The target is Immunity protein 50 from Paenibacillaceae, and the chain used here may be a single domain of it. The site is built mostly from strands, with adjoining loops and a helical segment, and mixes aromatic and aliphatic side chains with polar and acidic ones.

Target sequence: MNITIEDNQLVYIYLKNQEKYIYFTGTKSSVKCYFQLDDDNNWVGIRIAKEYSYGGAPLLPEVGQIDYINFEGTVQEDEHNILITFDTYSKVCRELEQDCNLDLIPEGIYGIEIILWLANVDWKKEKIQKYIIVDI

Starting binder, a nanobody (VHH): EVQLVESGGGLVQAGESLRLSCAASGSLSSFSLWGWYRQPPGKQREGVAAINSDDKTYYAESVKGRFAISKANAKNTVYLQMNSLRPEDTAVYYCKVHYFFKSYWGQGTQVTVSS

Computed backbone of the complex, before any changes:
């Protein structure tokens, strides 16, 4: 899993290897996500709320595999949520609702863009340092 | 590759208005965020306003109610209307678009607000 941070306002999570995937199928905009913090305000995970049509068809694809060997967390997916935990030892103590965009490929979700302009809370990067490839 | 060209910067007096424009090369059929950042003298770059492809807008608290972002899809252009300008709005203003996994930046346009 690779993470880029731009101006502390735009966070991008890569779930798939950037060099392998060039065939984007689209973007899902304005998806509700929850920025998950531990008791020390470290960013430790993300929850994506699933949406369904009136006919019960899912509006979001499956997340698919995370292509990165450095990933030490978990992905859990059920009918209500996609849960990405960045490591197995952190405990979620609170959540902040954020808008996100999902970039899609045939294999599932390529990446998650989180827009933090609505977030007005200090958060810490210590639990995600191993994933950060760009912080500018 | 996306190229962005900013225009509309200049020198104005406090209380006046400016309108910035940012034109993209080629058609941007799908972008995640398109907006404006600024770098005040001697300070770090900060976000100002952005708009997504669904017309949802985002504003820094310091500009809320004074600045308005809009887009004209047929012209591949976003606009920043800046009203009630203050000396602290003095900065180089940069246009940025995030298109899938990559950000593209303009070269910047100077806005100077004199007291």
């Amino acid at each position: 899993m690779n993470i880029t941070i731009e101006d502390n306002q735009l966070v991008y999570i890569y779930l798939k290897n950037q060099e392998k995937y060039i065939y984007f199928t689209g973007t899902k905009s304005s998806v509700k996500c929850y920025f998950q913090l531990d008791d020390d305000n470290n960013w430790v995970g993300i929850r994506i709320a699933k949406e369904y049509s009136y006919g019960g068809a899912p509006l979001l694809p499956e997340v698919g595999q995370i292509d990165y060997i450095n990933f030490e967390g978990t992905v859990q997916e059920d009918e209500h949520n996609i849960l990405i935990t960045f490591d197995t030892y952190s405990k979620v103590c609170r959540e902040l609702e954020q808008d996100c965009n999902l970039d899609l490929i045939p294999e599932g979700i390529y990446g998650i863009e989180i827009i933090l302009w609505l977030a007005n809370v200090d958060w810490k990067k210590e639990k995600i340092q191993k994933y950060i490839i760009v912080d500018i | 590759e996306v190229q962005l060209v900013e225009s509309g910067g200049g020198l104005v007096q406090a209380g006046e208005s400016l309108r910035l424009s940012c034109a993209a090369s080629g058609s941007l059929s799908s972008f995640s965020l398109w907006g404006w950042y600024r770098q005040p003298p001697g300070k770090q770059r900060e976000g100002v306003a952005a708009i997504n492809s669904d017309d949802k807008t985002y504003y820094a608290e310091s500009v809320k109610g004074r600045f308005a972002i809009s887009k004209a899809n047929a012209k591949n252009t976003v606009y920043l209307q800046m009203n009630s300008l203050r000396p602290e709005d003095t900065a180089v203003y940069y246009c940025k678009v995030h298109y899938f996994f990559k950000s593209y930046w303009g070269q910047g346009t100077q806005v100077t607000v004199s007291s």

All structures here are computed rather than measured, so every effect on binding should be read as a prediction. Residues are numbered sequentially along each chain, not by an antibody scheme.

At the outset, the binder's CDR1 meets target Asn101, Glu113 and Ile115, its CDR2 lies against Asp99 and the helical Trp117 and Leu118, and its CDR3 covers an aromatic patch. Each variant is made from the template, the best design so far.

The first variant is L33F+F101Y. In CDR1, Leu33 rests on target Ile115, while Phe101 in CDR3 sits among target Tyr12, Tyr14, Phe24 and Tyr110, with a backbone hydrogen bond to Tyr14. The variant is expected to be a stronger binder and becomes the template. Phe33 reaches target Leu10 and Trp117 as well as Ile115, and Tyr101 keeps the aromatic neighbors without the backbone bond. Binder Asn52 and Asp54 gain hydrogen bonds to target Asn101 and Ser30, respectively. Broader packing and these bonds may both help, but neither mutation can be credited alone.

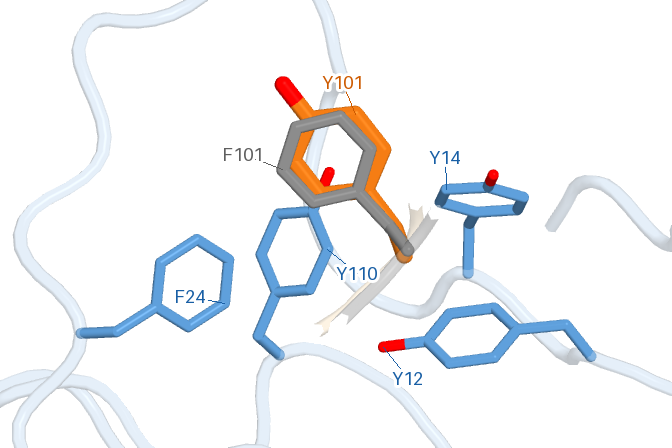
F101Y, with the old side chain in gray, the new one in orange, and target Tyr12, Tyr14, Phe24 and Tyr110 in blue. In every panel, a dashed line is a polar contact in that particular model; some don't hold up in repeat predictions, and the text doesn't count them.

D54L replaces the CDR2 aspartate that bonds to target Ser30. A much weaker binder is expected, and the mutation is dropped. No reliable bound arrangement emerges. Leucine has no polar group in its side chain, which probably makes it a poor partner for the serines of this target loop.

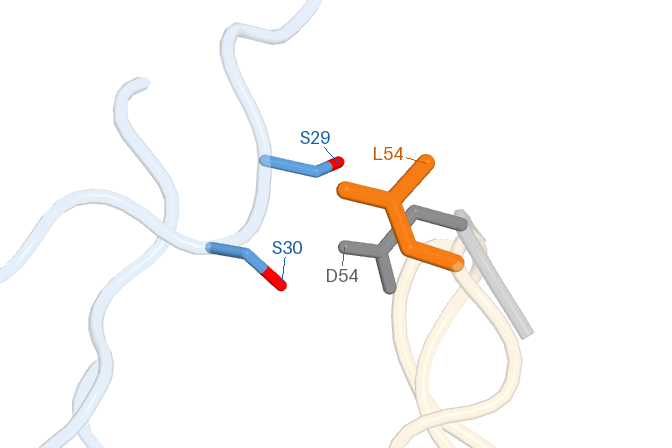
D54L beside target Ser29 and Ser30.

N52T alters a nearby CDR2 residue that hydrogen-bonds to target Ser30 and Asn101. This variant is expected to be a far weaker binder than the template, and its placement is too uncertain to describe. Threonine is polar, but its shorter, branched side chain may be unable to bridge the two partners.

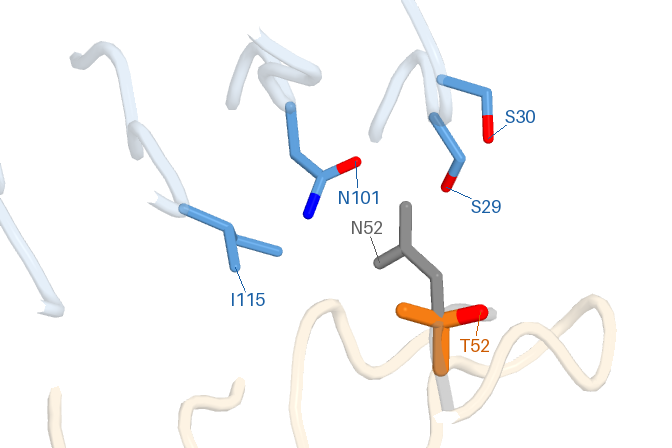
N52T with target Ser29, Ser30, Asn101 and Ile115.

In Y58L, the outgoing CDR2 tyrosine bonds to target Asp99 and lies against that residue, Ile115 and Trp117. The expectation is a much weaker binder, so the template stands. With no dependable model of the complex, the likely explanation is that leucine supplies neither the flat ring nor the hydroxyl.

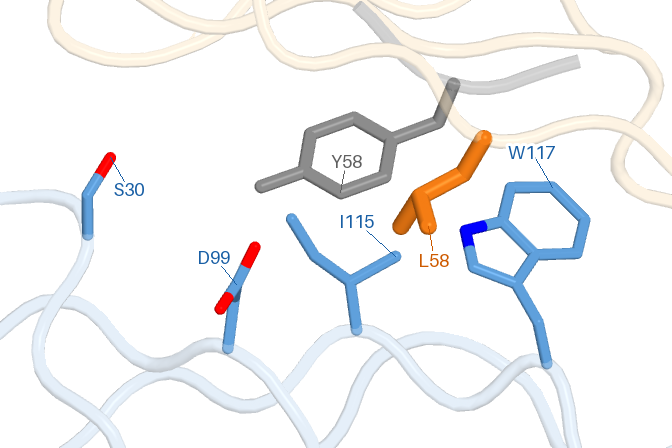
Y58L with target Ser30, Asp99, Ile115 and Trp117.

Y99V changes a CDR3 tyrosine that makes no lasting contact with the target. The variant is expected to be a much stronger binder and takes over as the template. Val99 has no regular partner either, but binder Ser32 now meets target Asn101, and Phe33 trades target Leu10 for Asn101 and Glu113. Binder Ala50 eases off target Trp117, and binder Lys56 is no longer near the like charge of target Lys32. Contacts at the mutated position do not explain the gain; a smaller residue may let the loops settle differently.

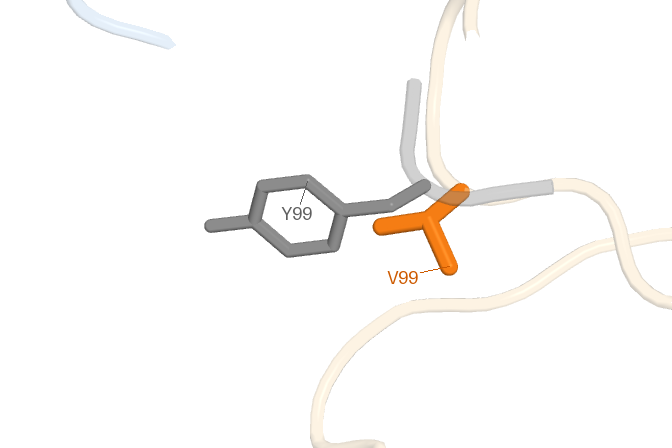
Y99V, with no target residue near enough to be drawn.

F33L+N52Q restores the original leucine and lengthens the asparagine by one carbon. In the template, Phe33 touches target Cys100, Asn101, Glu113 and Ile115, and Asn52 bonds to target Ser30 and Asn101. Together the mutations are expected to give a much weaker binder, and neither is kept. Leu33 retains only Ile115 and Gln52 only Asn101, while binder Ser53 and Asp54 lose hold of target Ser29. Thinner packing, a disturbed polar network or both could be responsible.

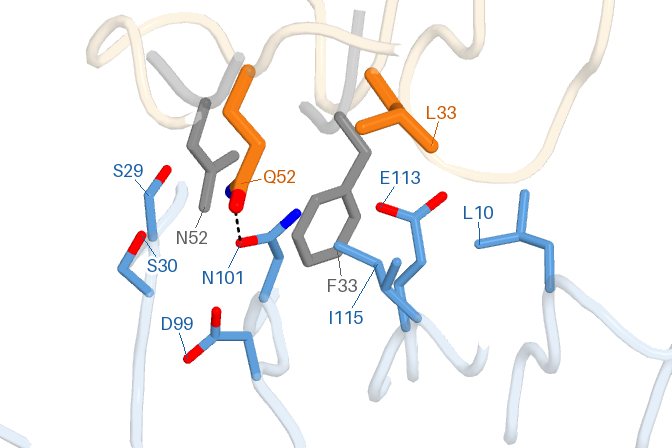
F33L+N52Q amid target Ser29, Ser30, Asn101, Glu113 and Ile115.

Y58T puts threonine in place of the tyrosine, which now bonds to target Ser30 and Asp99 and leans on Asp99 and Leu118. The result is expected to be a far weaker binder, with no well-defined position on the target. A hydroxyl so close to the backbone presumably cannot reach the same partners.

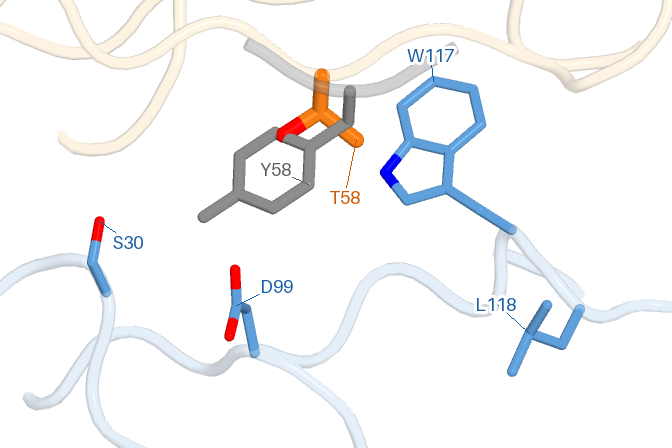
Y58T with target Ser30, Asp99, Trp117 and Leu118.

N52T is next made in the template carrying Val99, where Asn52 still links target Ser30 and Asn101. Once more a much weaker binder is expected, and the complex cannot be modeled with confidence. The same result in two backgrounds suggests that the amide's reach and bonding geometry matter.

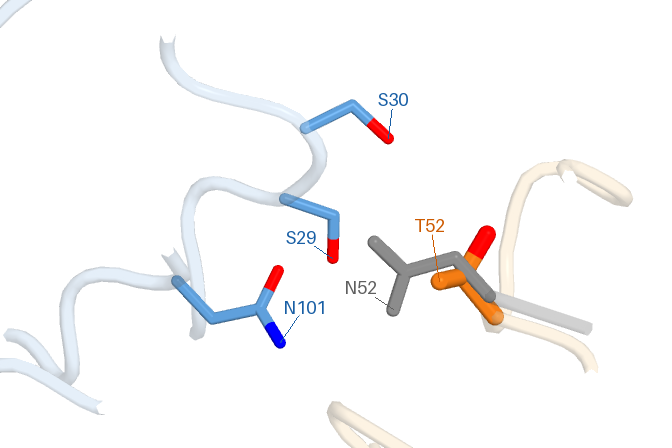
N52T facing target Ser29, Ser30 and Asn101.

D54E lengthens the aspartate that touches target Ser29 and bonds to Ser30, preserving its charge. This variant is expected to be a weaker binder and is set aside. Glu54 keeps both contacts, but hydrogen bonds disappear between binder Arg45, Asn52 and Tyr58 and target Gln9, Asn101 and Ser30, respectively. Accommodating the extra carbon may push the surrounding interface out of register.

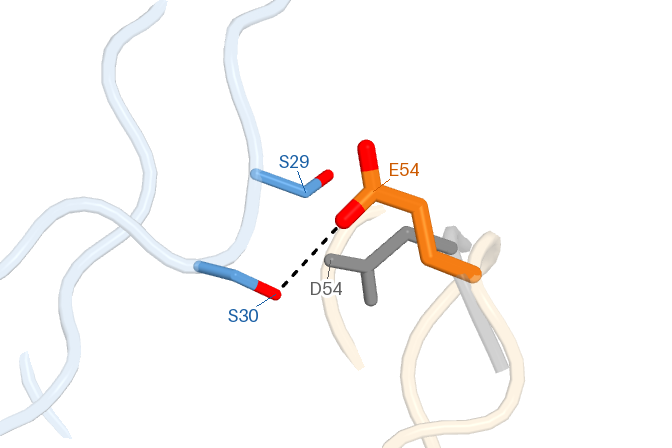
D54E next to target Ser29 and Ser30.

A50Y introduces a ring where a CDR2 alanine only grazes target Ile115 and Trp117. Relative to the template, it is expected to make a weaker binder. Tyr50 does settle against both residues, and binder Phe100 gains target Gly26. However, binder Phe33 leaves target Asn101, and the bonds to target Gln9 from Arg45 and to target Ser30 from Tyr58 are lost. Filling this space seems to cost more than it returns.

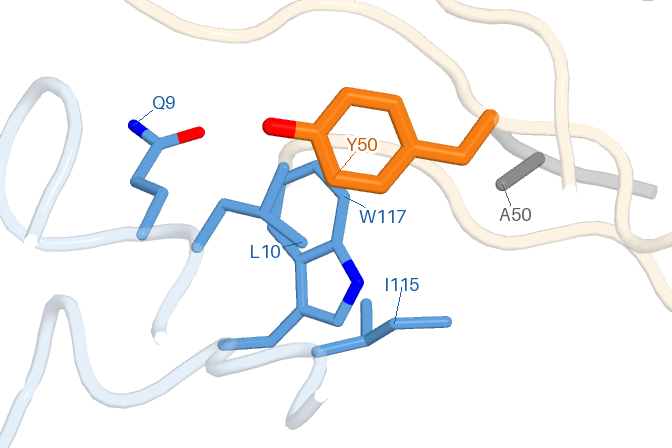
A50Y with target Gln9, Leu10, Ile115 and Trp117.

N52G+Y58F removes the amide that bonds to target Ser30 and Asn101, along with the hydroxyl of the tyrosine that bonds to target Ser30 and Asp99. A far weaker binder is expected. Gly52 has no persistent contact, while Phe58 lies on target Asp99 and Trp117 without hydrogen bonds. A new backbone bond between binder Ser32 and target Asn101 apparently cannot compensate, although the two mutations' shares of the loss are unknown.

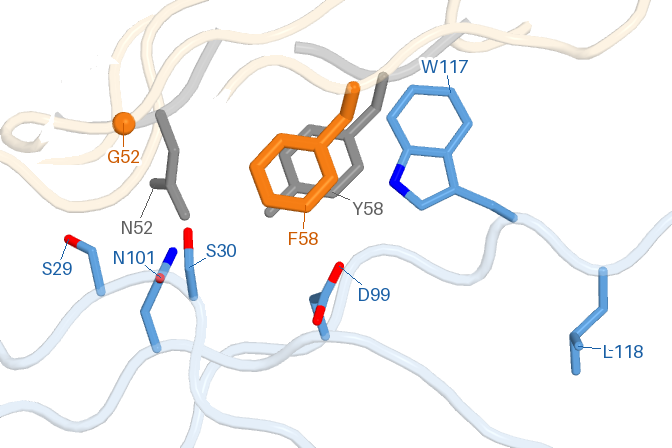
N52G+Y58F among target Ser29, Ser30, Asp99, Asn101, Trp117 and Leu118.

S103N exchanges a CDR3 serine that hydrogen-bonds to target Glu6. The variant is expected to be a stronger binder and is carried forward as the template. Asn103 keeps that bond, while binder Lys96 gains a salt bridge to target Glu113, and binder Phe33 and Ala50 pick up target Leu118 and Trp117, respectively. The longer side chain may hold Glu6 at a spacing that better suits the rest of the interface.

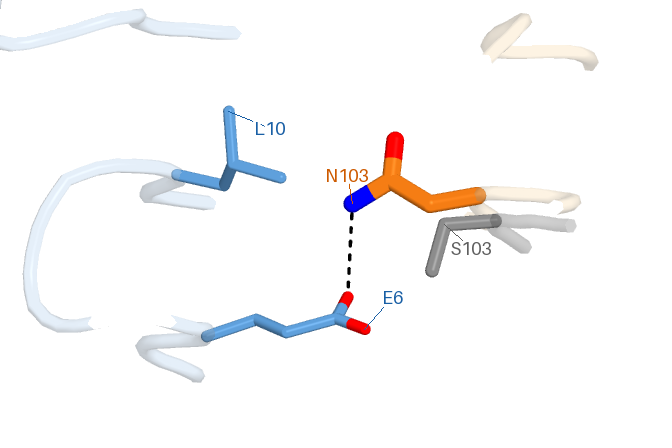
S103N near target Glu6 and Leu10.

A50D places a carboxylate where alanine now rests on target Trp117. It is expected to yield a weaker binder, so alanine stays. Asp50 hardly meets target Ile115 and Trp117, and binder Ser32, Phe33 and Tyr58 lose contacts with target Asn101, Leu118 and Ser30, respectively. These largely nonpolar surroundings probably offer little to repay stripping water from a charge.

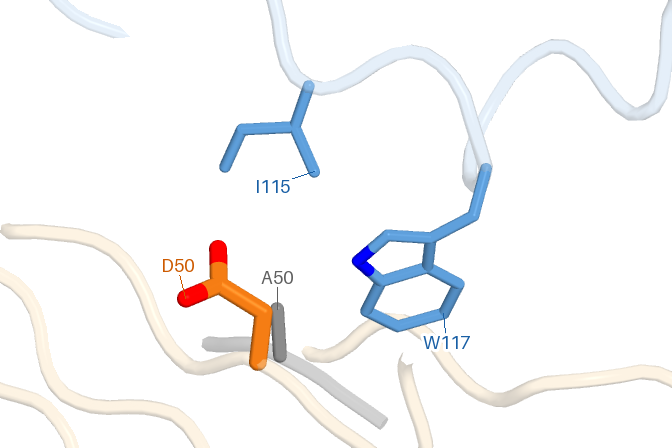
A50D beside target Ile115 and Trp117.

Y58V substitutes a small, branched side chain for the tyrosine spanning target Ser30, Asp99 and Leu118. Here the expected result is a much weaker binder. Val58 touches only target Trp117; binder Phe33 loses target Glu113 and Leu118, and framework Tyr37 loses its bond to Trp117. As with leucine and threonine, the side chain seems too short to join polar and nonpolar partners.

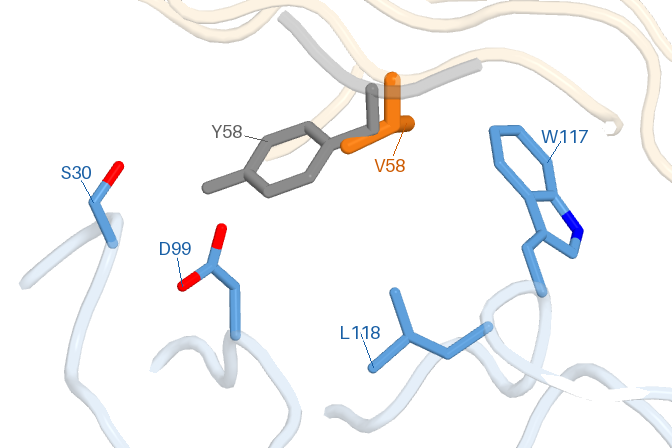
Y58V with target Ser30, Asp99, Trp117 and Leu118.

F33N+Y59F changes the ring lying on target Cys100, Asn101, Glu113, Ile115 and Leu118, and a CDR2 tyrosine that just brushes target Trp117. The variant is expected to be about as strong a binder as the template, which is retained. Phe59 remains peripheral, and Asn33 bonds to target Ser29. Binder Ser32 loses target Asn101 and Glu113, but binder Phe31 gains target Gly26 and Thr27, and Lys56 reaches target Ser30. These new loop contacts may offset the lost packing.

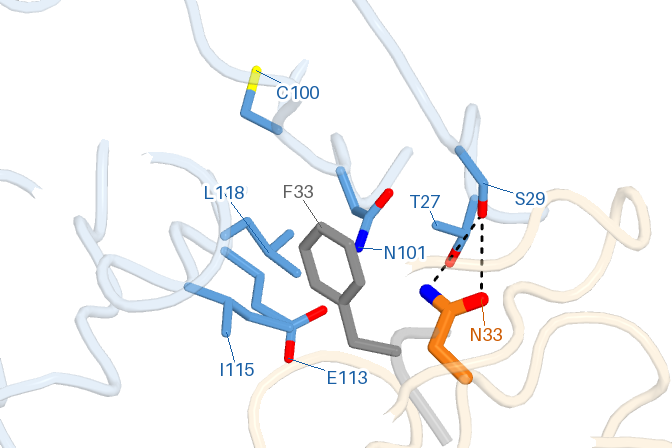
F33N with target Thr27, Ser29, Cys100, Asn101, Glu113, Ile115 and Leu118.

D54T offers a hydroxyl in place of the carboxylate bonded to target Ser30. This is expected to be a far weaker binder. Thr54 scarcely reaches target Ser29 and Ser30, and binder Phe33, Arg45 and Asn52 lose contacts with target Leu118, Gln9 and Asn101, respectively. Taken with leucine and glutamate, the result suggests that both the carboxylate and its distance from the backbone count.

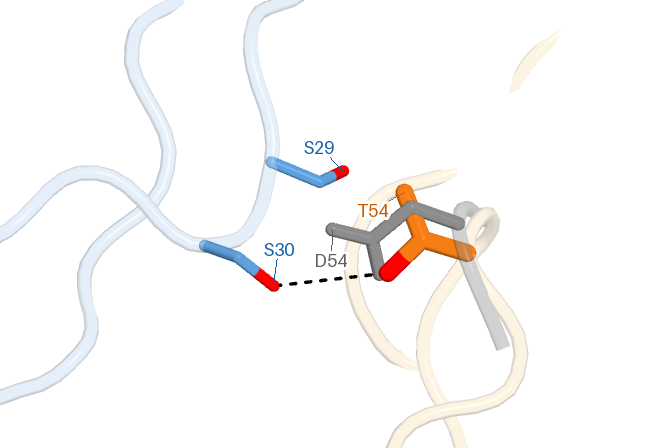
D54T alongside target Ser29 and Ser30.

A50K+S53D adds opposite charges to CDR2, where Ala50 contacts target Trp117 and Ser53 bonds to target Ser29. The pair is expected to produce a much weaker binder and is not adopted. Lys50 forms a salt bridge with target Asp99 and touches Ile115, while Asp53 keeps the Ser29 bond. CDR1, however, gains target Gly26 and Thr27 while losing contacts with Asn101 and Glu113. A similar shift was tolerated in F33N+Y59F, so the cost may lie instead in accommodating either new charge.

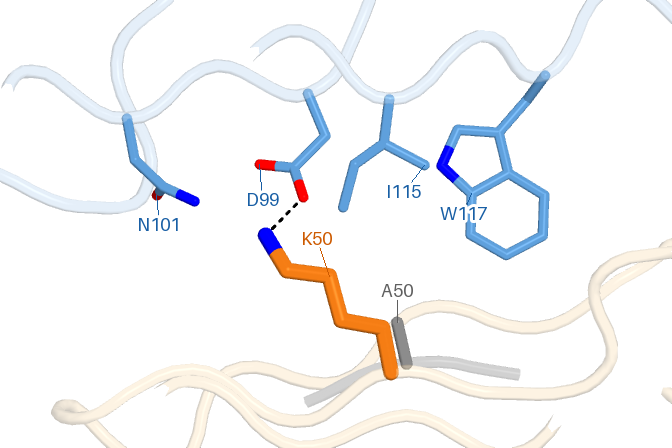
A50K with target Asp99, Asn101, Ile115 and Trp117.

N52V+S53R replaces Asn52, which touches target Ser29 and bonds to Ser30 and Asn101, and Ser53, which bonds to target Ser29. A far weaker binder is expected, and no trustworthy complex is obtained. Loss of the amide would fit the other results at position 52, though the bulky arginine may also contribute.

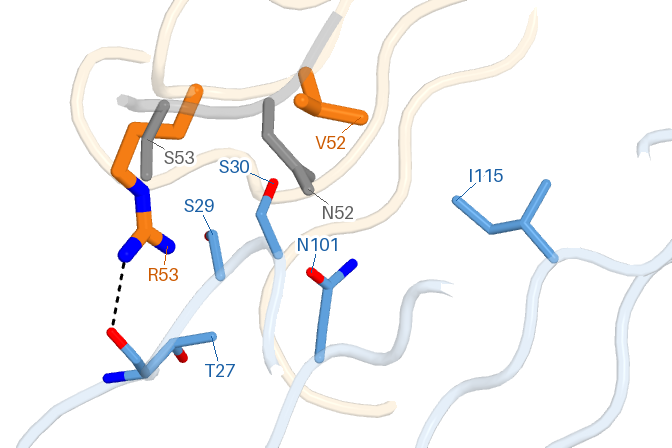
N52V+S53R near target Thr27, Ser29, Ser30, Asn101 and Ile115.

The best design overall is L33F+Y99V+F101Y+S103N. It is expected to be a much stronger binder than the starting nanobody, and its interface is modeled with confidence.

Final sequence: EVQLVESGGGLVQAGESLRLSCAASGSLSSFSFWGWYRQPPGKQREGVAAINSDDKTYYAESVKGRFAISKANAKNTVYLQMNSLRPEDTAVYYCKVHVFYKNYWGQGTQVTVSS

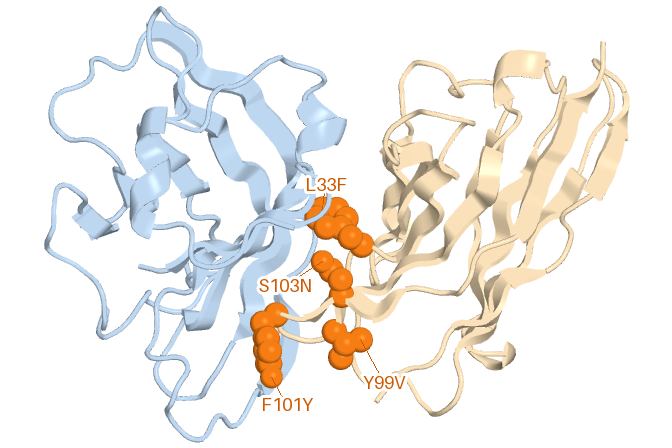
The final complex, with the target in pale blue, the binder in pale orange and the side chains that differ from the start as orange spheres.

For this target, the predictions favor a closely fitted CDR2: an asparagine at 52 bridging target Ser30 and Asn101, an aspartate at 54 bonding to Ser30, and a tyrosine at 58 spanning Ser30, Asp99 and Leu118. Binder position 50 does best as a small, neutral alanine beside target Trp117. Phenylalanine at 33 suits the surface around target Ile115, although asparagine is tolerated alongside Y59F.

In CDR3, the favored design sets Phe100 and Tyr101 on the target's aromatic patch, with an asparagine at 103 for target Glu6 and a valine at 99, which appears to act indirectly. The predictions argue against bulk or charge at binder position 50, nonaromatic residues at 58, and even conservative replacements at 52 and 54. They reward an added contact most when the hydrogen bonds around it survive.